# Nanobody contacts on the flavin prenyltransferase UbiX

This site on archaeal UbiX poses a mixed chemical problem. Its helices and loops place hydrocarbon side chains beside arginines, amides and hydroxyls, so a binder has to cover nonpolar surface without depriving buried polar groups of hydrogen bonds.

The target sequence, possibly a single domain, is: MTRRFIVGVSGASGMIYTVRLLQVLRGLKAEVHLILTRAAEKVLGNEGPLTVSQLKALASHCYDPEDLEAPIASGDFSHEGMVVAPCSMKTLAGIASGYSQNLLLRAADVALKEGRKLILVPRETPLNPIHLENMLKLARLGVVILPAMPAFYHKPENLSQLADFIVGKILDQLGVEHRLYRKWRQPSNLKGRKI

The starting nanobody is: QVQLQESGGGLVQPGGSLRLSCAASGSLSSLIFLGWYRQAPGKQRELVAAIFSDGDTKYADSVKGRFTISRDNAKNTVYLQMNSLKPEDTAVYYCTALILEDLRSYWGQGTQVTVSS

Modelled complex:
């Protein structure tokens, strides 16, 4: 009936993908459980472009990153997928090593042990071999590594359209139908004309 | 560019009512939500009410049943009807708009609401 997801936010660039994802999921009446790391809260508080409270307004439930007794810390909390967007290299490393110091890391660790969908949206440029090794390790465990590397063949005219490529890919991985971007070389796109 | 201008604040006795208005100028295309936040002295700014682009609303638990947010699209204006006011509602009330197109938030200058016996 109601689809349930976990969205984690860590301290990296790319908040537009998170905001757009939350907006879409809210429009579909999904139940979204949001966690921000302390680093993410500090980045939003200092640099914007929106406040932590404005981001939280888009979610159904919000959790303190230090509340390890929250429902999402338990394998009994069922959900259809967890997305970490943006995913910092610190959060990536914590997941890859099983070091579950905060609620976001614990929820990701639970998703792994329960065999649930886990999608990471890393944003770091350039990447070093440690970052790449952590990503490969998690990919081999079935984690979706979905870097914030949007395509431009849609000729985006604004940030929202640019973000829709990444958010659309996230939704594909969650099994959520959408029309945020036009898929490459679909039959309707190849015709070019109407009769 | 979005500019927000609040009005309707003031002094009121407990149990009284006020209606806040926020006039928006500029384009609200790609609007995520319009809303009201408040900040009491020594406290952090907190959500009071939001109205989303699809007309759905969200309220802080402390104001549910007493406050109503509404929007007049023709006037580009959002309202906060505040009933059964309590001293705990005393704060500066800020109008806000969150716009996805450039991922920007906009804020008004704030209007003081004081509930005092």
């Amino acid at each position: 009936m109601t689809r349930r997801f976990i969205v984690g936010v860590s301290g990296a660039s790319g908040m537009i993908y998170t905001v757009r994802l939350l907006q879409v999921l809210r429009g579909l009446k999904a139940e979204v459980h949001l966690i921000l790391t302390r680093a993410a809260e500090k980045v939003l508080g200092n640099e914007g472009p929106l406040t932590v409270s404005q981001l939280k307004a888009l979610a159904s439930h919000c959790y303190d990153p230090e509340d390890l007794e929250a429902p999402i810390a338990s394998g009994d909390f069922s959900h259809e997928g967890m997305v970490v967007a943006p995913c910092s290299m610190k959060t990536l490393a914590g997941i890859a090593s099983g070091y579950s110091q905060n609620l976001l890391l614990r929820a990701a660790d639970v998703a792994l042990k329960e065999g649930r969908k886990l999608i990471l949206v890393p944003r770091e440029t350039p990447l070093n071999p440690i970052h790449l090794e952590n990503m490969l390790k998690l990919a081999r465990l079935g984690v979706v590594i979905l870097p914030a590397m949007p395509a431009f063949y849609h000729k985006p005219e604004n940030l929202s359209q640019l973000a829709d490529f990444i958010v659309g890919k996230i939704l594909d991985q969650l099994g959520v139908e959408h029309r945020l971007y036009r898929k490459w070389r679909q039959p309707s796109n190849l015709k070019g004309r109407k009769i | 560019q979005v500019q927000l201008q609040e009005s309707g604040g003031g002094l009121v006795q407990p149990g009284g009512s006020l209606r806040l208005s926020c006039a928006a100028s500029g384009s609200l295309s790609s609007l995520i939500f319009l809303g009201w936040y408040r900040q009491a002295p020594g406290k952090q700014r907190e959500l009071v009410a939001a109205i989303f682009s699809d007309g759905d609303t969200k309220y802080a638990d402390s104001v549910k049943g007493r406050f109503t947010i509404s929007r007049d699209n023709a006037k580009n204006t959002v309202y906060l009807q505040m009933n059964s006011l309590k001293p705990e509602d005393t704060a500066v009330y800020y109008c806000t708009a969150l716009i996805l197109e450039d991922l920007r938030s906009y804020w008004g200058q704030g209007t003081q609401v004081t509930v005092s016996s």

All structures and binding effects here are computed rather than measured, and they may be mistaken. Numbering is sequential along each chain and follows no antibody scheme. Every replacement is in the binder, and each design is built from and compared with the working design, the best one so far.

## The CDR3 loop and the CDR2 edge

Replacing glutamate 101 with aspartate and aspartate 102 with tyrosine is expected to enhance affinity. Glu101 only rests against target Asn158, whereas the shorter Asp101 also hydrogen bonds to target Ser160 and the backbone of Leu159 and Ser160. Tyr102 lies against target Leu159, which the old aspartate hardly reaches. Either may account for the gain, and both are carried forward.

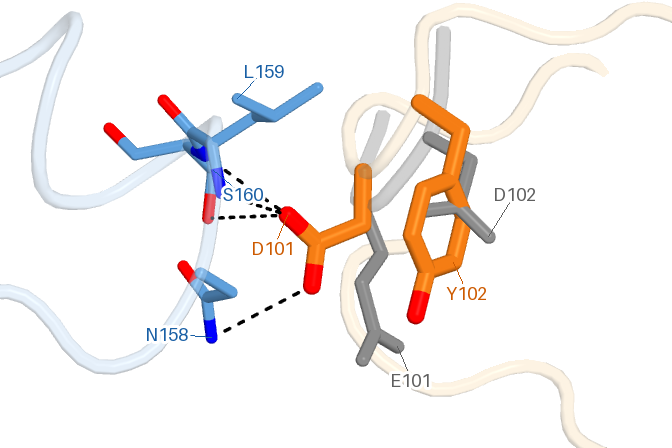
Glutamate 101 to aspartate and aspartate 102 to tyrosine, with old side chains gray, new ones orange, and target Asn158, Leu159 and Ser160 blue. Only one of the repeated predictions is pictured each time, with dashes for its possible hydrogen bonds; the text counts only contacts that most of the models share.

The design with lysine 58 to arginine and serine 105 to asparagine comes out far behind in the prediction. Arg58 keeps the lysine's hydrogen bonds to the target backbone but loses its packing on target Ala57 and brings positive charge near target Arg26. Repulsion may outweigh the new hydrogen bond from Asn105 to target Gln54.

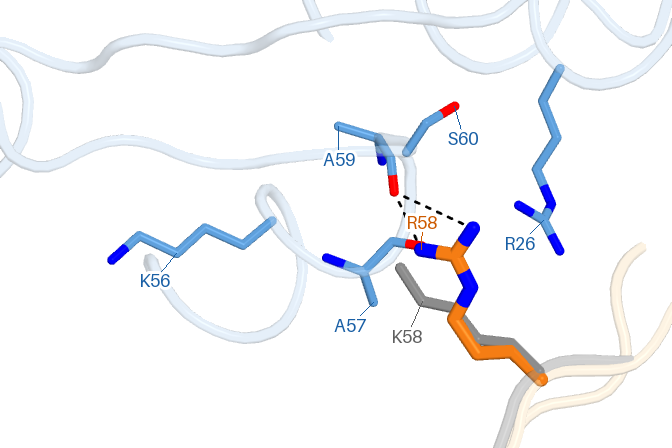
Lysine 58 to arginine, near target Arg26, Ala57 and Ala59.

Phenylalanine 52 to leucine, leucine 103 to phenylalanine and serine 105 to asparagine are together favored by the calculation. Leu52 adds target Ala57 to its contacts with Arg26 and Leu58. Phe103 covers target Met15, Ile16, Val19 and Pro49, as the leucine does, and extends across this nonpolar patch to Leu50. Asn105 hydrogen bonds to target Gln54 and the Pro49 backbone, and its presence here points to Arg58 as the likelier liability in the preceding design. All three join the working design.

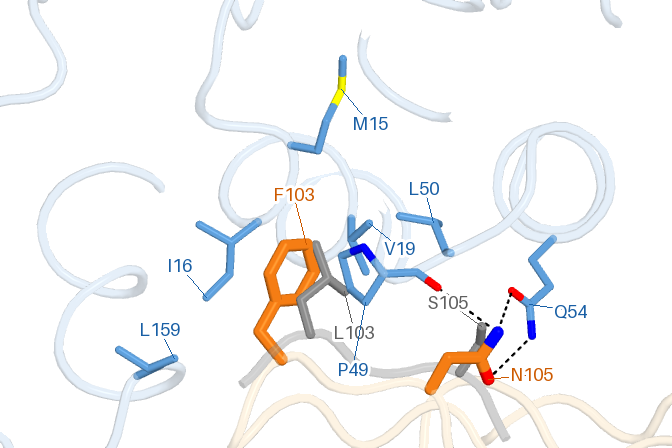
Leucine 103 to phenylalanine and serine 105 to asparagine, with target Met15, Ile16, Val19, Pro49, Leu50 and Gln54.

## The nonpolar patch and its borders

Combining isoleucine 32 to threonine, leucine 100 to asparagine and aspartate 101 to tyrosine is expected to reduce affinity sharply. Thr32 and Asn100 both hydrogen bond to target Gln23, but position 32 loses target Val19 and position 100 loses Ile16, Arg20 and Ser160. Tyr101 keeps none of the aspartate's hydrogen bonds. The new polar contacts appear to be poor compensation.

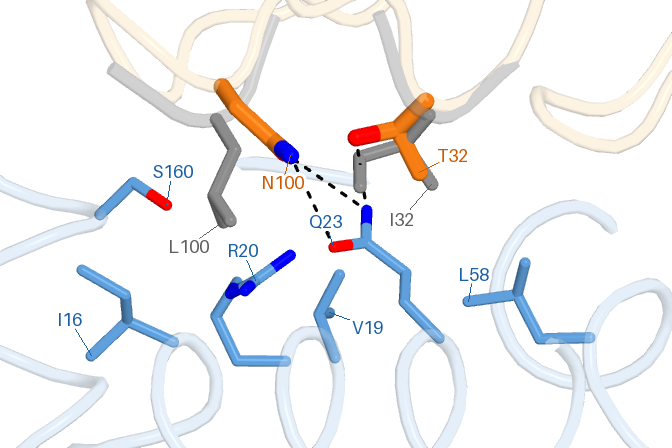
Leucine 100 to asparagine and isoleucine 32 to threonine, with target Ile16, Val19, Arg20 and Gln23.

The calculation strongly disfavors aspartate 101 to isoleucine with phenylalanine 103 to alanine. Ile101 loses the hydrogen bond to target Ser160. The alanine's methyl group touches only target Leu159, vacating the patch that the ring covers.

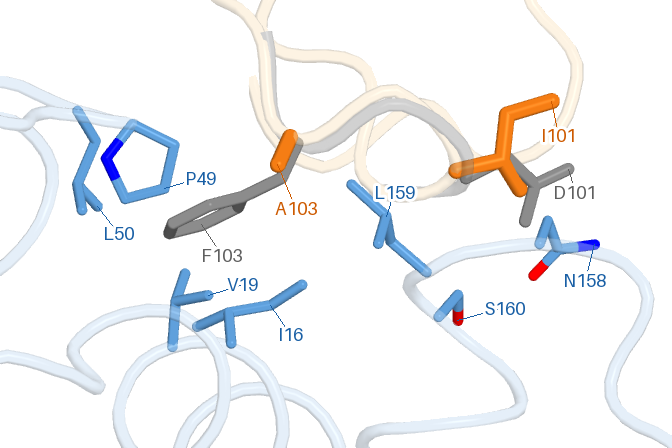
Phenylalanine 103 to alanine and aspartate 101 to isoleucine, with target Ile16, Val19, Pro49 and Ser160.

Leucine 100 to phenylalanine, paired with phenylalanine 103 to glutamine, is expected to hurt considerably. Phe100 preserves the leucine's packing, while Gln103 retains only target Ile16. A polar amide on a hydrocarbon surface is the more plausible cause.

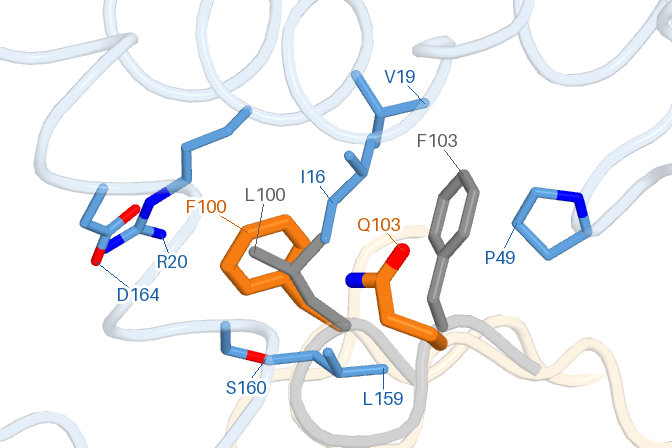
Leucine 100 to phenylalanine and phenylalanine 103 to glutamine, with target Ile16, Val19, Arg20 and Pro49.

With leucine 31 to valine in CDR1 and isoleucine 99 to leucine in CDR3, the design comes out ahead in the prediction. Leu31 only grazes target Gln23, and neither new residue has a stable target contact, so direct contacts do not explain the result. An effect on loop shape is possible, since Asp101 gains a backbone hydrogen bond with target Ser160 and Tyr102 now meets target Asn158. Both replacements are kept.

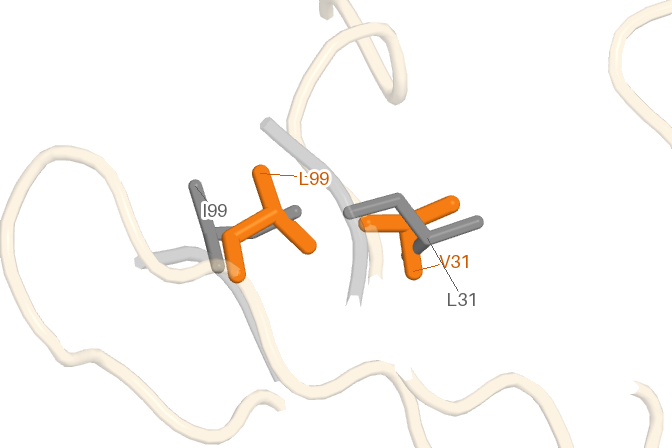
Leucine 31 to valine and isoleucine 99 to leucine, with no target residue close enough to be drawn.

## The polar rim and its neighbors

Replacing lysine 58 with phenylalanine and asparagine 105 with leucine is strongly disfavored by the calculation. Phe58 removes the positive charge near target Arg26 and moves from target Ala57 to Ser53. However, Leu105 cannot make the amide's hydrogen bonds to target Pro49 and Gln54, and framework Tyr37 loses its own to target Thr51 and Ser53. These losses may exceed any relief from repulsion.

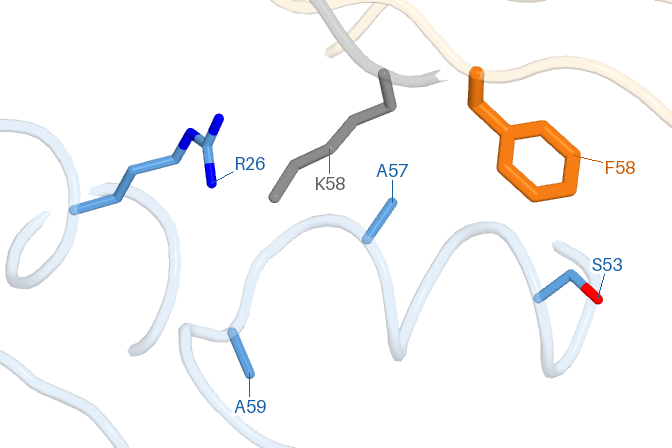
Lysine 58 to phenylalanine, with target Arg26, Ser53 and Ala57.

Isoleucine 32 to leucine with aspartate 101 to serine is expected to reduce affinity. Leu32 trades target Val19 for Leu58. Ser101 keeps the backbone pairing with target Leu159 and Ser160 but lacks the aspartate's additional bond to Ser160 and its contact with Asn158.

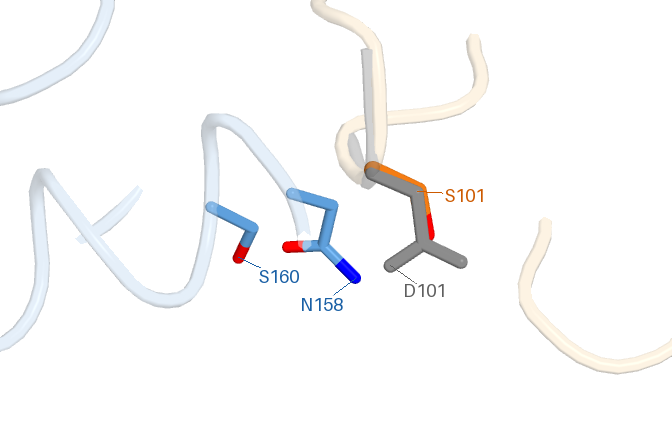
Aspartate 101 to serine, beside target Asn158 and Ser160.

A design carrying leucine 52 to alanine, aspartate 56 to arginine and arginine 104 to leucine falls far behind in the prediction. No reliable binding geometry emerges, so only the old contacts offer clues. Asp56 forms a salt bridge with target Arg26, which an arginine would probably repel, and Leu52 supplies packing that alanine is unlikely to match. Arg104 only brushes target Pro49.

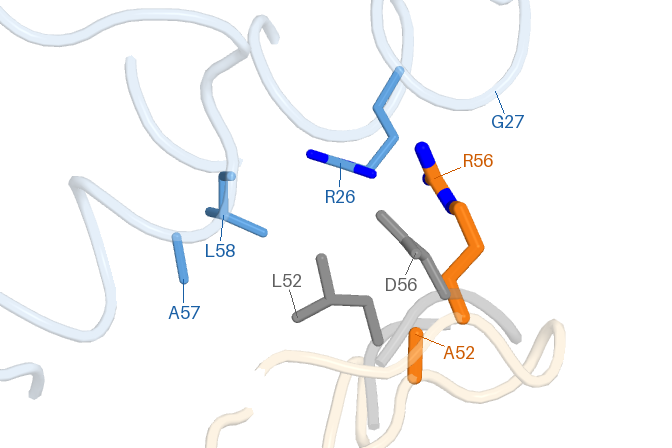
Leucine 52 to alanine and aspartate 56 to arginine, laid onto the earlier design's pose near target Arg26, Ala57 and Leu58.

## Side-chain size across the central face

Aspartate 101 to serine with phenylalanine 103 to tryptophan leaves predicted affinity about unchanged. Trp103 covers the same patch as the phenylalanine, while Ser101 loses the hydrogen bonds to target Leu159 and Ser160. The larger ring seems to be accommodated and might offset that loss. The working design retains Asp101 and Phe103.

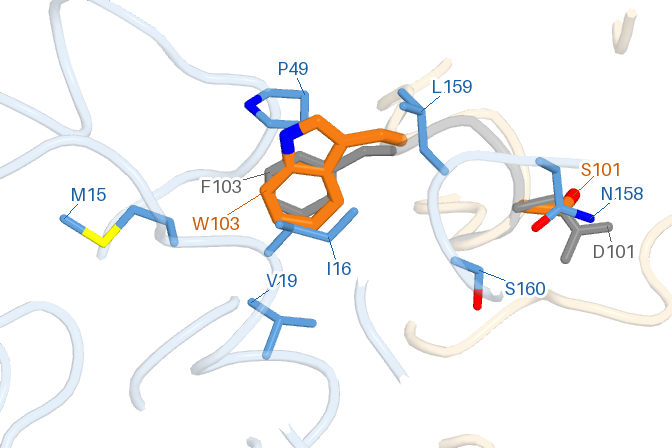
Phenylalanine 103 to tryptophan and aspartate 101 to serine, with target Met15, Ile16, Val19, Pro49 and Ser160.

Isoleucine 32 to arginine and leucine 98 to histidine are together expected to hurt greatly. The complex cannot be modelled with confidence. Ile32 lies against target Val19 and Gln23, and Leu98 against target Leu50, so charged or polar groups probably suit these positions poorly.

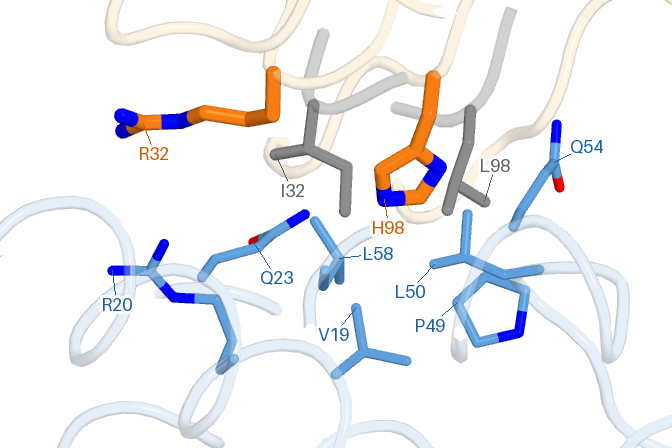
Leucine 98 to histidine and isoleucine 32 to arginine, with target Val19, Gln23 and Leu50.

The calculation disfavors isoleucine 32 to valine combined with phenylalanine 33 to leucine and phenylalanine 103 to leucine. Val32 keeps the isoleucine's contacts and adds target Leu58, but Leu33 loses target Ala57 and Leu103 loses target Leu50. The leucines remain nonpolar yet seem to cover less than the rings.

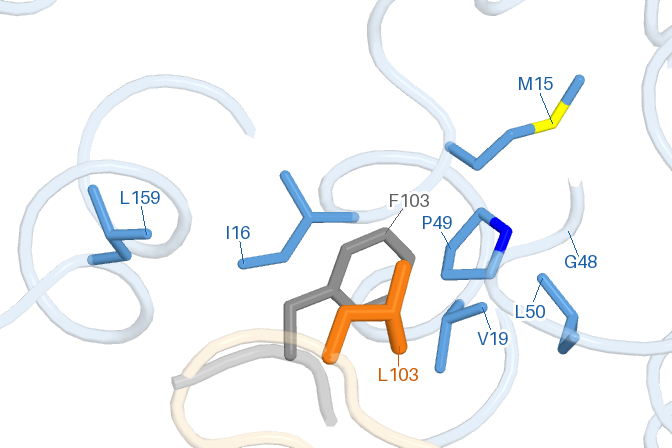
Phenylalanine 103 to leucine, with target Met15, Ile16, Val19, Pro49 and Leu50.

Replacing threonine 96 with glutamine and leucine 98 with phenylalanine puts the design behind in the prediction. Gln96, like the threonine, scarcely meets target Gln54. Phe98 adds target Pro49 to its contact with Leu50, but Tyr37 exchanges its hydrogen bonds to target Thr51 and Ser53 for one to Gln54. The extra bulk may disturb the neighboring fit.

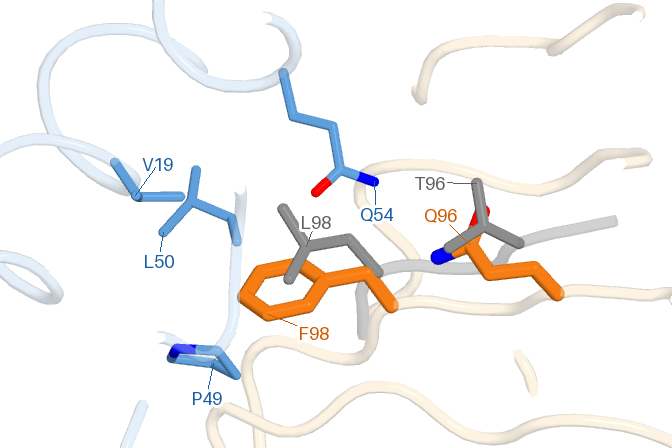
Leucine 98 to phenylalanine and threonine 96 to glutamine, with target Pro49, Leu50 and Gln54.

## Contacts around target Pro49 and Gln54

A large loss of affinity is expected from aspartate 101 to serine with asparagine 105 to phenylalanine. Phe105 still touches target Pro49 but forms neither of the amide's hydrogen bonds, and Ser101 loses its bonds to target Ser160. Because the other Ser101 designs fare less badly, the ring at 105 probably contributes much of the penalty.

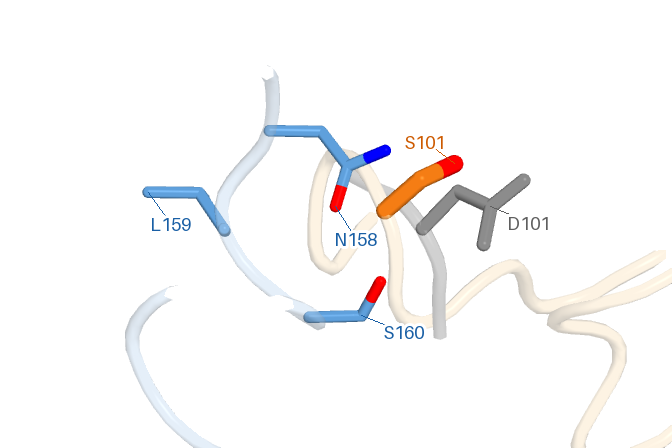
Aspartate 101 to serine, with target Asn158, Leu159 and Ser160.

Phenylalanine 33 to methionine with asparagine 105 to serine comes out far behind in the prediction. Met33 keeps target Gln54 and Ala57 and adds Leu58, while Ser105 bonds to the target Pro49 backbone but misses Gln54. That missing bond and the loss of a rigid ring may both matter, although the contact changes are modest for so large an effect.

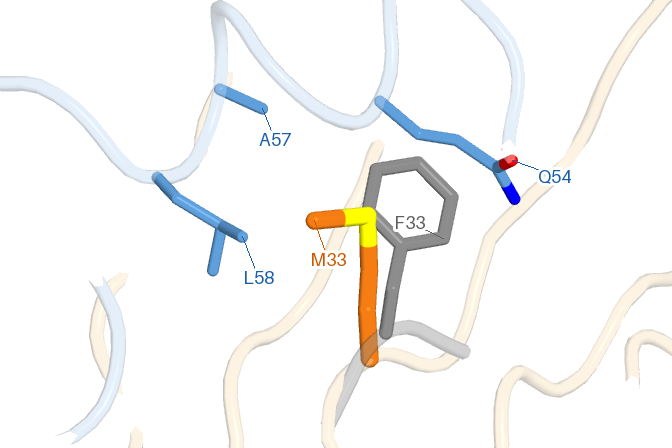
Phenylalanine 33 to methionine, against target Gln54, Ala57 and Leu58.

Leucine 100 to phenylalanine with phenylalanine 103 to valine is heavily disfavored by the calculation. Phe100 matches the leucine's contacts with target Arg20 and Ser160, but Val103 reaches only target Ile16 and Pro49. Asp101 also loses its backbone pairing, suggesting that the loop sits less well without the ring at 103.

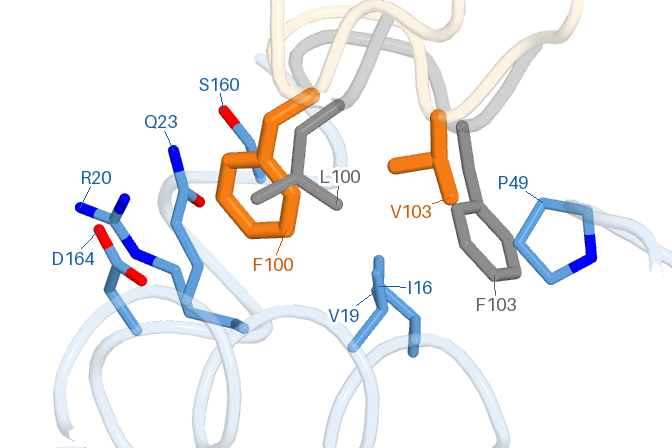
Phenylalanine 103 to valine and leucine 100 to phenylalanine, with target Ile16, Val19, Arg20 and Pro49.

Leucine 52 to threonine, phenylalanine 103 to isoleucine and asparagine 105 to phenylalanine are together expected to reduce affinity greatly. The nanobody shifts on the target. Thr52 gives up most of the leucine's packing, Ile103 gains target Arg20 but loses Met15 and Leu50, and Phe105 replaces hydrogen bonds with packing on target Leu50 and Gln54. No single cause can be separated.

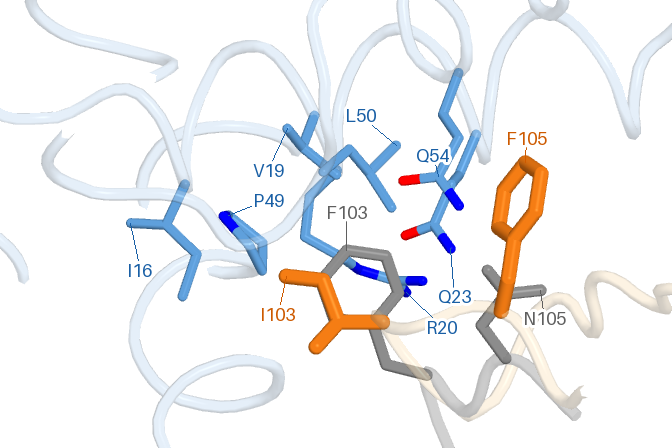
Phenylalanine 103 to isoleucine and asparagine 105 to phenylalanine, with the old binder laid onto the new pose near target Ile16, Val19, Pro49, Leu50 and Gln54.

## What the site favors

The best design overall carries Val31, Leu52, Leu99, Asp101, Tyr102, Phe103 and Asn105. It comes out far ahead of the starting nanobody in the prediction, with a confidently modelled interface.

Its sequence is: QVQLQESGGGLVQPGGSLRLSCAASGSLSSVIFLGWYRQAPGKQRELVAAILSDGDTKYADSVKGRFTISRDNAKNTVYLQMNSLKPEDTAVYYCTALLLDYFRNYWGQGTQVTVSS

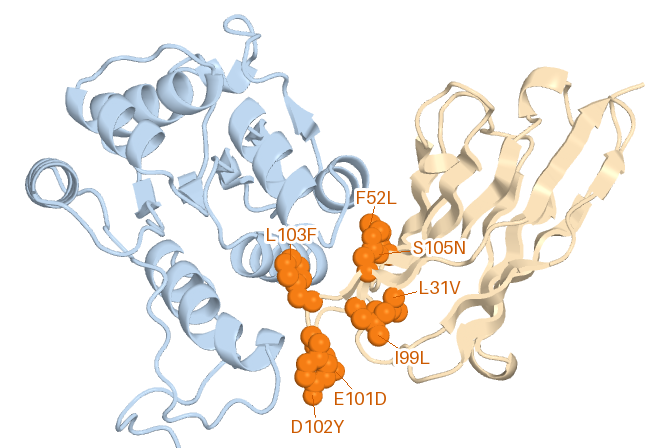
The whole final complex, with the target pale blue, the binder pale orange and side chains that differ from the start as orange spheres.

Replacements are always tested in combination, so individual preferences remain inferences. The predictions favor a large aromatic side chain at binder position 103, spanning target Met15, Ile16, Val19, Pro49 and Leu50, with nonpolar support from Ile32, Phe33, Leu52, Leu98 and Leu100. Around this core they favor Asp101 bonding to the target backbone and Ser160, Asn105 linking target Pro49 and Gln54, and Tyr37 reaching target Thr51 and Ser53. Binder Asp54 and Asp56 supply the negative charge that complements target Arg26.

The predictions argue against small or polar residues at 103, polar groups at 32 and 98, hydrophobic substitutes for Asn105, and arginines facing target Arg26. Added packing is not expected to help when it costs the surrounding hydrogen bonds.